# Side-chain choices in a minibinder for SdhE

The target was the FAD assembly factor SdhE from Gammaproteobacteria.

Target sequence: MLSESEFKRIRWACRRGMLELDLMMVPYVEDRFATLSEEDQHRFVRLLECEDTELFKWFLGKDSPEDPEHALIVNDIISYAKSK

Starting minibinder: SEREIARRFVRRTARYLRRGARRARGALARRFRRLLAELRRIAVANGLFPDDDPVWNAEDEPDPDFEYDLDLFADILAIMISLFGEYLRRLAAQ

Predicted starting complex, target first:
């Protein structure tokens, strides 16, 4: 599991300043991230390296990630948001 | 500012809902229109836009790259509108 300081950094990194992204990712980090496998947690951290415009298009379904690692996490975030 | 961020969200989301309503047919088109009405209600109640603002019925230019799965698109927009409502309620409580 990630340290408390690493978790705080990740929570902060999810605040992108684009409300659409914040609305999707912040609840996911607060509620679901800790329950992910270590591998999926690393996938999420790598997803945060993507540009806001790419993430936005993926969450809206306008485009799909070419990288299957990104697609796995994007789909999980969408699924979590639907379950709320 | 938070107000400017919220207004940009409303503008973008309303545009997507208008485009979805025009692209979809039948029950799905009605769903997009209901979602737009819900967004309008939230935005007006929170002083972000007047009820008669052009944002609610503006004409949209064609989107040649519009390849959305319309059912998924409606699902995501519904989620974002719900979360946006909660976000605004939390801001008002501060």
């Amino acid at each position: 599991m990630l340290s408390e300081s690493e978790f705080k950094r990740i929570r902060w990194a999810c605040r992108r300043g684009m409300l659409e992204l914040d609305l999707m990712m912040v609840p996911y980090v607060e509620d679901r991230f800790a329950t992910l496998s270590e591998e999926d947690q690393h996938r999420f951290v790598r997803l945060l390296e993507c540009e806001d415009t790419e993430l936005f298009k993926w969450f809206l379904g306008k485009d799909s990630p070419e990288d299957p690692e990104h697609a796995l996490i994007v789909n999980d975030i969408i699924s979590y948001a639907k379950s709320k | 500012s938070e107000r400017e961020i919220a207004r940009r969200f409303v503008r973008r989301t309303a545009r997507y809902l208008r485009r979805g309503a025009r692209r979809a047919r039948g029950a799905l088109a009605r769903r997009f229109r209901r979602l737009l009405a819900e967004l309008r209600r939230i935005a007006v109640a929170n002083g972000l836009f007047p009820d008669d603002d052009p944002v609610w019925n503006a004409e949209d230019e064609p989107d040649p790259d519009f390849e959305y799965d319309l059912d998924l698109f409606a699902d995501i927009l519904a989620i974002m509108i719900s979360l946006f409502g909660e976000y605004l309620r939390r801001l008002a409580a501060q």

Every structure and outcome described here was computed, and none was measured.

## Helix 1 and the target surface around Leu19

The first variant carried Ile5→Arg, and predicted affinity rose. In the binder's helix 1, isoleucine had simply rested against target Leu19. Arginine kept that contact while adding a salt bridge to target Asp22 and a hydrogen bond to the backbone of target Arg16. Nearby, binder Glu2 paired with target Arg15, and binder Arg12 met target Met18. The new polar contacts probably outweighed the cost of placing a positive charge near target Arg15. This variant became the working design.

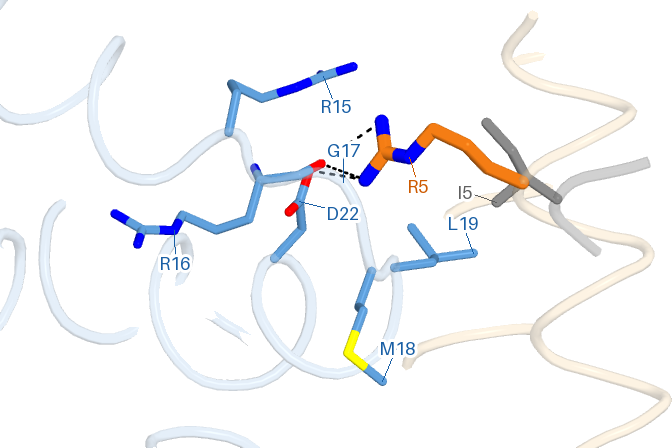
Ile5→Arg beside target Arg15, Arg16, Leu19 and Asp22, with the old side chain in gray, the new one in orange and target residues in blue. In every panel, a dashed line is a polar contact in that particular model; the text follows the consensus of the predictions, so the two can differ.

Phe9→Tyr, one turn along the helix, left predicted affinity about the same. Both rings lay against target Leu19, Glu20 and Leu23, and the added hydroxyl found no hydrogen-bond partner on the target, which suggested that the ring did the work. Phe9 was retained.

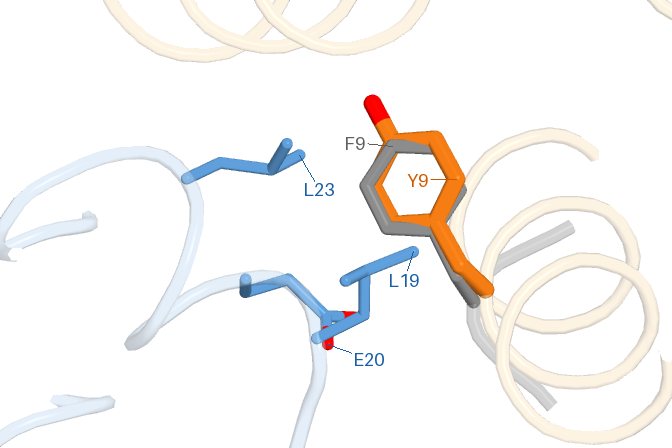
Phe9→Tyr with target Leu19, Glu20 and Leu23.

## The binder loop and target Lys62

Tyr68→Glu was predicted to be harmless, though no help. The tyrosine in this binder loop had leaned on target Lys62, whereas glutamate formed a salt bridge with it. Binder Phe73 also reached that lysine, but binder Asp65 lost its backbone hydrogen bond to it. These changes may have cancelled, particularly as exposed salt bridges often contribute little. The mutation was not kept.

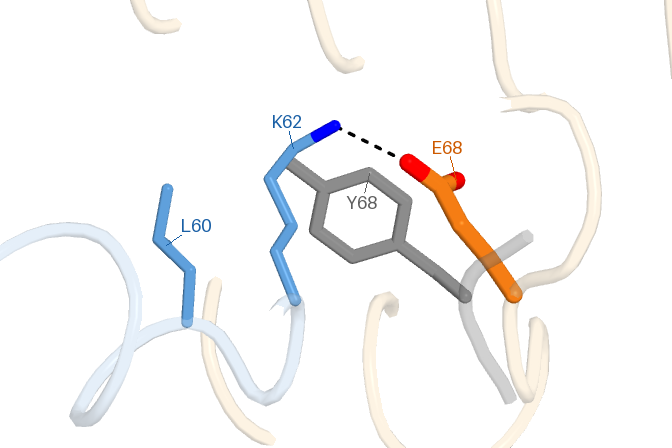
Tyr68→Glu with target Leu60 and Lys62.

With Tyr68→Ile, the design again ranked about level. Isoleucine touched target Gly61 as well as Lys62, and binder Ile76 gained contact with target Phe59, while the hydrogen bond from binder Asp65 disappeared here too. Position 68 seemed to accept quite different chemistries, and the working design kept its tyrosine.

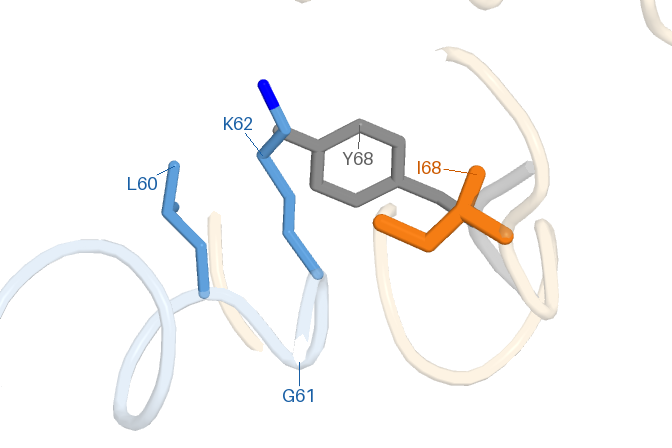
Tyr68→Ile with target Leu60, Gly61 and Lys62.

## The arginines of helix 1 and the face of helix 3

The variant Arg12→Tyr + Ile79→Val was a poorer predicted binder and was set aside. Binder Arg12 had contacted target Met18 and formed a salt bridge with target Glu20, but tyrosine only grazed the glutamate. In helix 3, valine preserved isoleucine's contacts with target Ala81 and Lys82. The backbone hydrogen bond between binder Asp65 and target Lys62 was also lost. The missing salt bridge was a plausible cause, although neither mutation was tested alone.

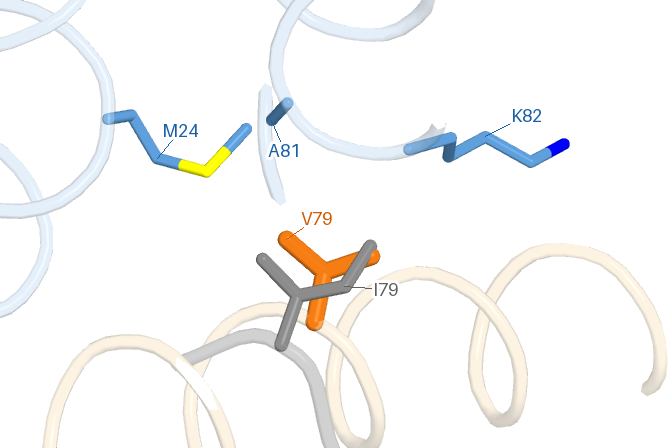
Ile79→Val with target Met24, Ala81 and Lys82.

Predicted affinity fell sharply with Arg5→Trp + Arg8→Ser. Tryptophan lay against target Gly17, giving up arginine's contacts with target Arg16, Leu19 and Asp22, and binder Arg12 lost touch with target Met18. Binder Arg8 had only brushed target Gly17, and serine made no lasting contact, so position 5 was the likelier source of the damage.

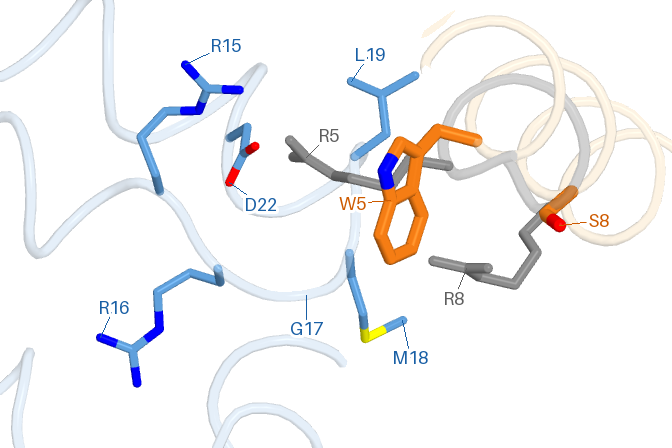
Arg5→Trp + Arg8→Ser with target Arg15 through Leu19 and Asp22.

Arg5→Trp alone also ranked far lower than the working design. The binder could not be placed reliably on the target, so there were no new contacts to interpret. The result nevertheless showed that tryptophan was enough for a large predicted loss with Arg8 intact, perhaps because a bulky, neutral ring could not replace arginine's pairing with target Asp22. Arg5 stayed.

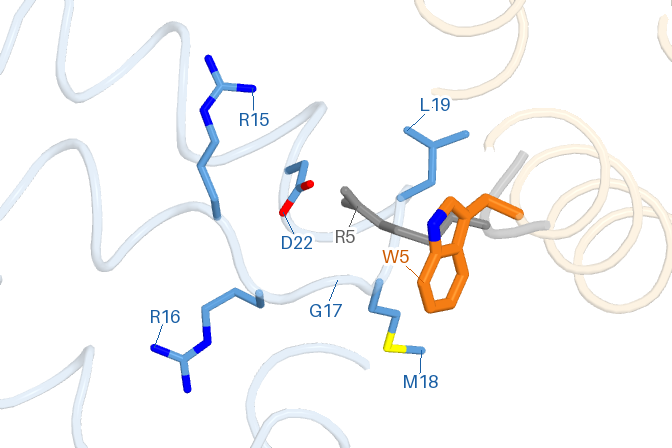
Arg5→Trp with target Arg15, Arg16, Leu19 and Asp22.

Glu67→Asn + Leu83→Arg increased predicted affinity greatly. In helix 3, Leu83 had touched only target Leu23. Arginine kept that contact, extended to target Pro27 and Ala81, and donated a hydrogen bond to the Leu23 backbone. In the binder loop, Glu67 had made no consistent contact, and asparagine only skimmed target Lys62. Meanwhile, target Leu60 gained a contact with binder Leu77 and lost one with binder Tyr16.

The contacts pointed to Arg83, whose long stem could cover nonpolar surface while its tip reached a backbone carbonyl, but the two mutations were never separated. Both entered the working design.

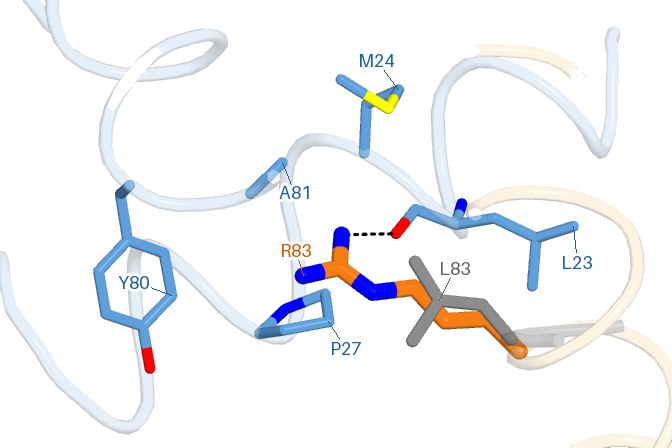
Leu83→Arg with target Leu23, Met24, Pro27, Tyr80 and Ala81.

On this background, Arg5→Trp + Phe9→His gave a much poorer predicted binder. Tryptophan spread across target Arg15, Met18, Leu19 and Asp22, but made neither arginine's salt bridge nor its backbone hydrogen bond. Histidine stayed against target Leu19 and Glu20 and hydrogen-bonded to the latter, while losing phenylalanine's contact with target Leu23. Binder Arg12 also settled against target Glu20. The added contacts apparently could not make up for those lost, and neither mutation was kept.

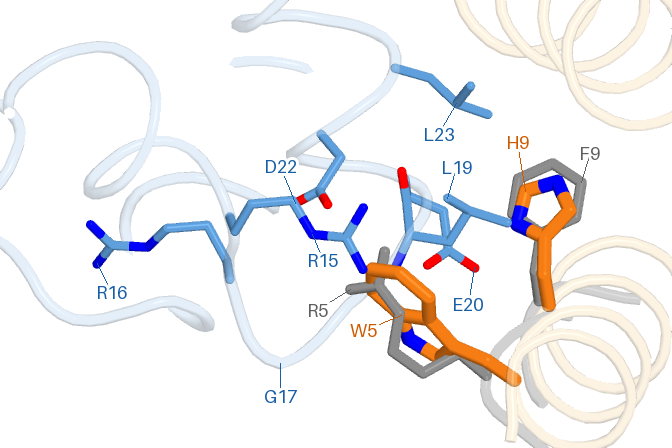
Arg5→Trp + Phe9→His with target Arg15, Leu19, Glu20, Asp22 and Leu23.

Arg5→Tyr + Phe84→Lys was predicted to be very harmful and was also dropped. No trustworthy bound arrangement emerged, so only the former contacts offered clues. Tyrosine removed the charge that had paired with target Asp22, and lysine put a charge where binder Phe84 had covered the nonpolar target Leu19. Either change, or both, could have been responsible.

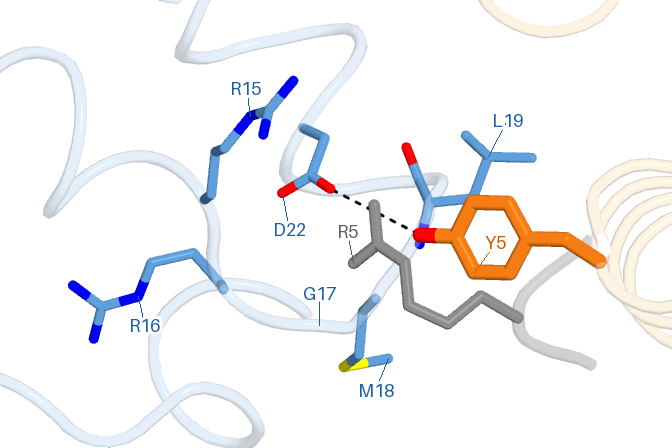
Arg5→Tyr with target Arg15, Arg16, Leu19 and Asp22.

## Helix 3 and the target's C-terminal end

Ser82→Arg made little difference to predicted affinity. The binder's serine had no stable partner on the target, and even the longer arginine came only into glancing contact with target Ala81 and Lys84. Unlike its neighbor at position 83, it seemed too peripheral to matter, and serine remained.

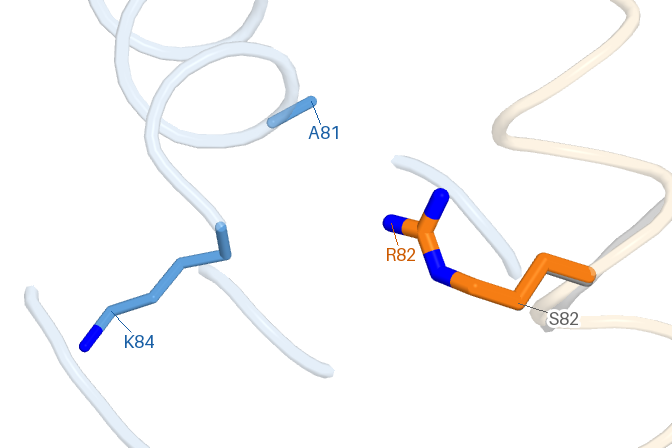
Ser82→Arg with target Ala81 and Lys84.

The Asp75→Leu variant ranked alongside the working design and did not replace it. Aspartate had both rested against target Lys82 and formed a salt bridge with it. Leucine kept only the packing, and binder Ile79 lost its contact with the same lysine. This salt bridge therefore appeared dispensable, at least when a nonpolar side chain could lie along the lysine instead.

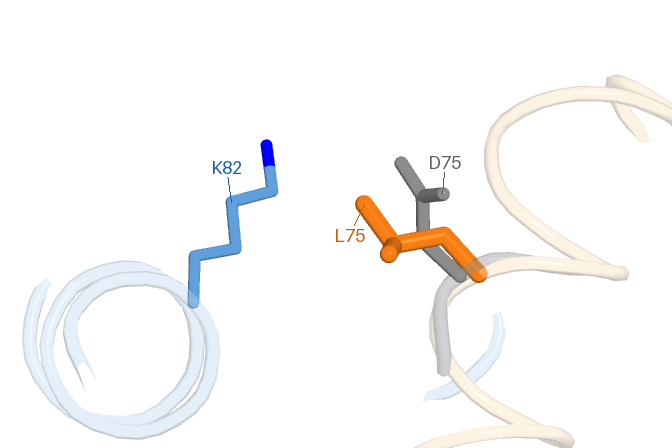
Asp75→Leu with target Lys82.

## The nonpolar patches at target Leu19 and Leu60

Predicted affinity held steady with Ala6→Gln + Tyr68→Phe. At binder position 6, glutamine was as marginal a neighbor of target Leu19 as alanine had been. Phenylalanine reproduced the contacts that Tyr68 by then made with target Leu60 and Lys62, suggesting little need for the hydroxyl. Binder Phe84 and Tyr87 picked up target Leu23, while binder Leu77 lost target Leu60. The pair was not carried forward.

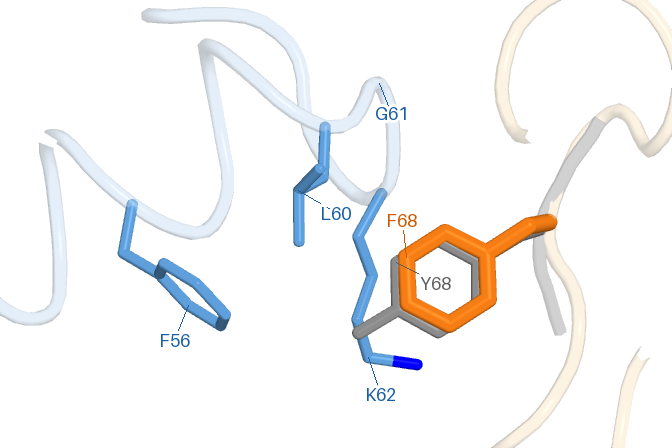
Tyr68→Phe with target Phe56, Leu60, Gly61 and Lys62.

With Arg5→Ile + Tyr87→Asp, predicted affinity decreased. The return to isoleucine preserved contact with target Leu19 but removed the polar links to target Asp22 and Arg16. In helix 3, aspartate gave up tyrosine's contact with target Leu19 and scarcely reached target Leu23. Binder Met80 gained target Leu23, and binder Arg83 lost target Ala81. The decrease agreed with the earlier comparison of isoleucine and arginine, so any separate cost of Asp87 remained unknown. The working design was unchanged.

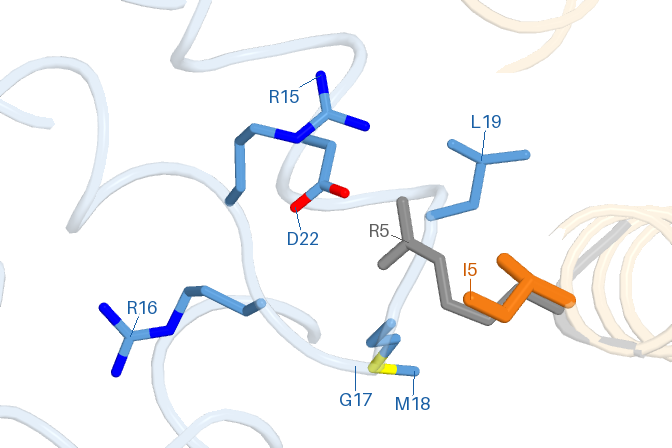
Arg5→Ile with target Arg15, Arg16, Leu19 and Asp22.

Tyr16→Leu + Phe73→Met produced a better predicted binder. In helix 1, Tyr16 had lain against target Phe56, whereas leucine met target Leu60. In helix 3, methionine retained only a trace of phenylalanine's contact with that same leucine. Around them, binder Asp69 formed a backbone-to-backbone hydrogen bond with target Gly61, binder Leu72 met the same glycine, and binder Ile76 reached target Phe59. Replacing the rigid rings may have let this region settle closer to the target, though the share of each mutation was unresolved. Both joined the working design.

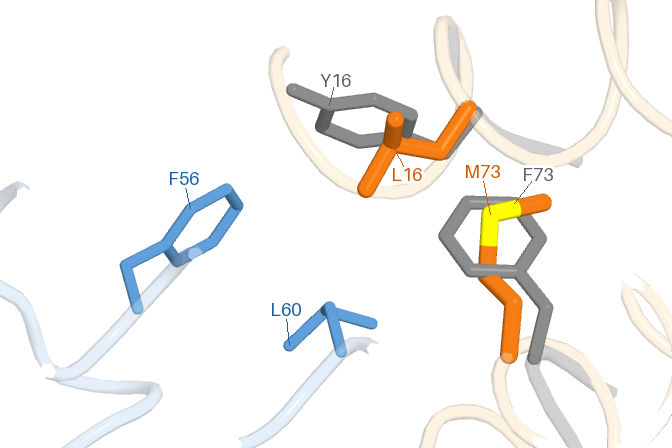
Tyr16→Leu + Phe73→Met with target Phe56 and Leu60.

Leu16→Pro + Met73→Arg ranked lower and was not adopted. Proline still touched target Leu60, and arginine engaged that residue more fully than methionine had, including a hydrogen bond to its backbone. Binder Arg12 also gained packing against target Glu20. However, binder Tyr68 and Met80 both lost target Leu60, and binder Asp65 lost its backbone hydrogen bond to target Lys62. Proline might have distorted helix 1, or arginine might have displaced its nonpolar neighbors.

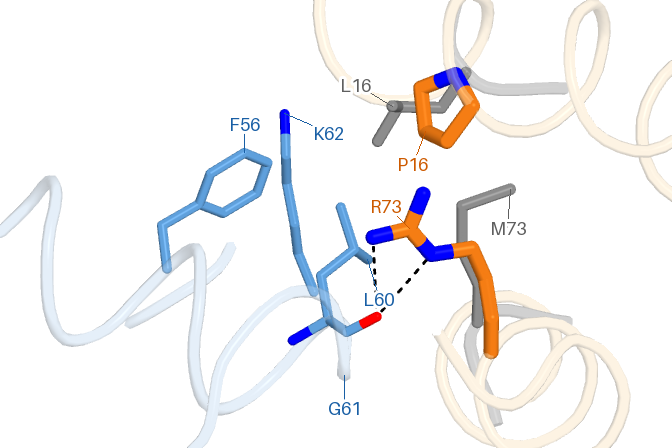
Leu16→Pro + Met73→Arg with target Phe56, Leu60, Gly61 and Lys62.

## The interface as a whole

The best design carried Ile5→Arg + Tyr16→Leu + Glu67→Asn + Phe73→Met + Leu83→Arg. It ranked far higher than the starting design, and its interface was predicted with confidence.

Final sequence: SERERARRFVRRTARLLRRGARRARGALARRFRRLLAELRRIAVANGLFPDDDPVWNAEDEPDPDFNYDLDLMADILAIMISRFGEYLRRLAAQ

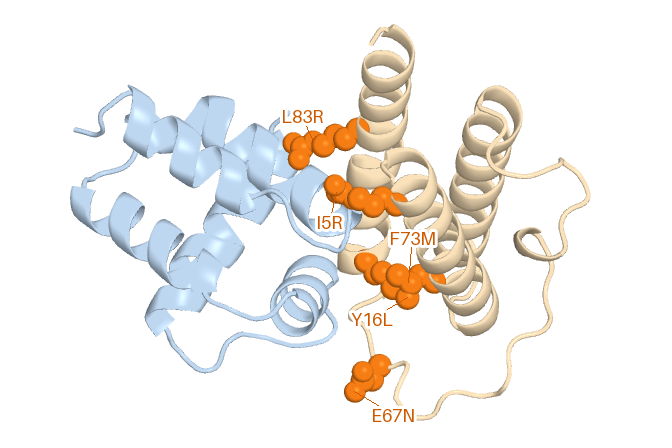
The final complex, with the target in pale blue, the binder in pale orange and side chains that differ from the start as orange spheres.

The predictions favored a nonpolar interface supported by well-placed arginines. The clearest preference was for arginine at binder position 5, where it could lie against target Leu19 and pair with target Asp22. Paired mutations gave less direct support for Arg12 opposite target Glu20, and for Arg83 at the backbone of target Leu23. Arg83 arrived with Asn67, which hydrogen-bonded to target Lys62 in the final model.

Nonpolar side chains covered two patches. The binder's aromatic Phe9, Phe84 and Tyr87 gathered at target Leu19, while its Leu16, Ile76, Leu77 and Met80 surrounded target Leu60, although the last three were never varied. At this second patch, the predictions preferred Leu16 with Met73 to the original aromatic pair. Binder positions 6, 68, 75 and 82 tolerated the replacements tried, and position 9 accepted tyrosine.

Above all, the predictions argued against trading Arg5 for a neutral side chain, especially a bulky ring. On the weaker evidence of paired mutations, they also favored keeping the salt bridge to target Glu20, avoiding charges at binder positions 84 and 87, and avoiding proline at position 16 together with arginine at 73.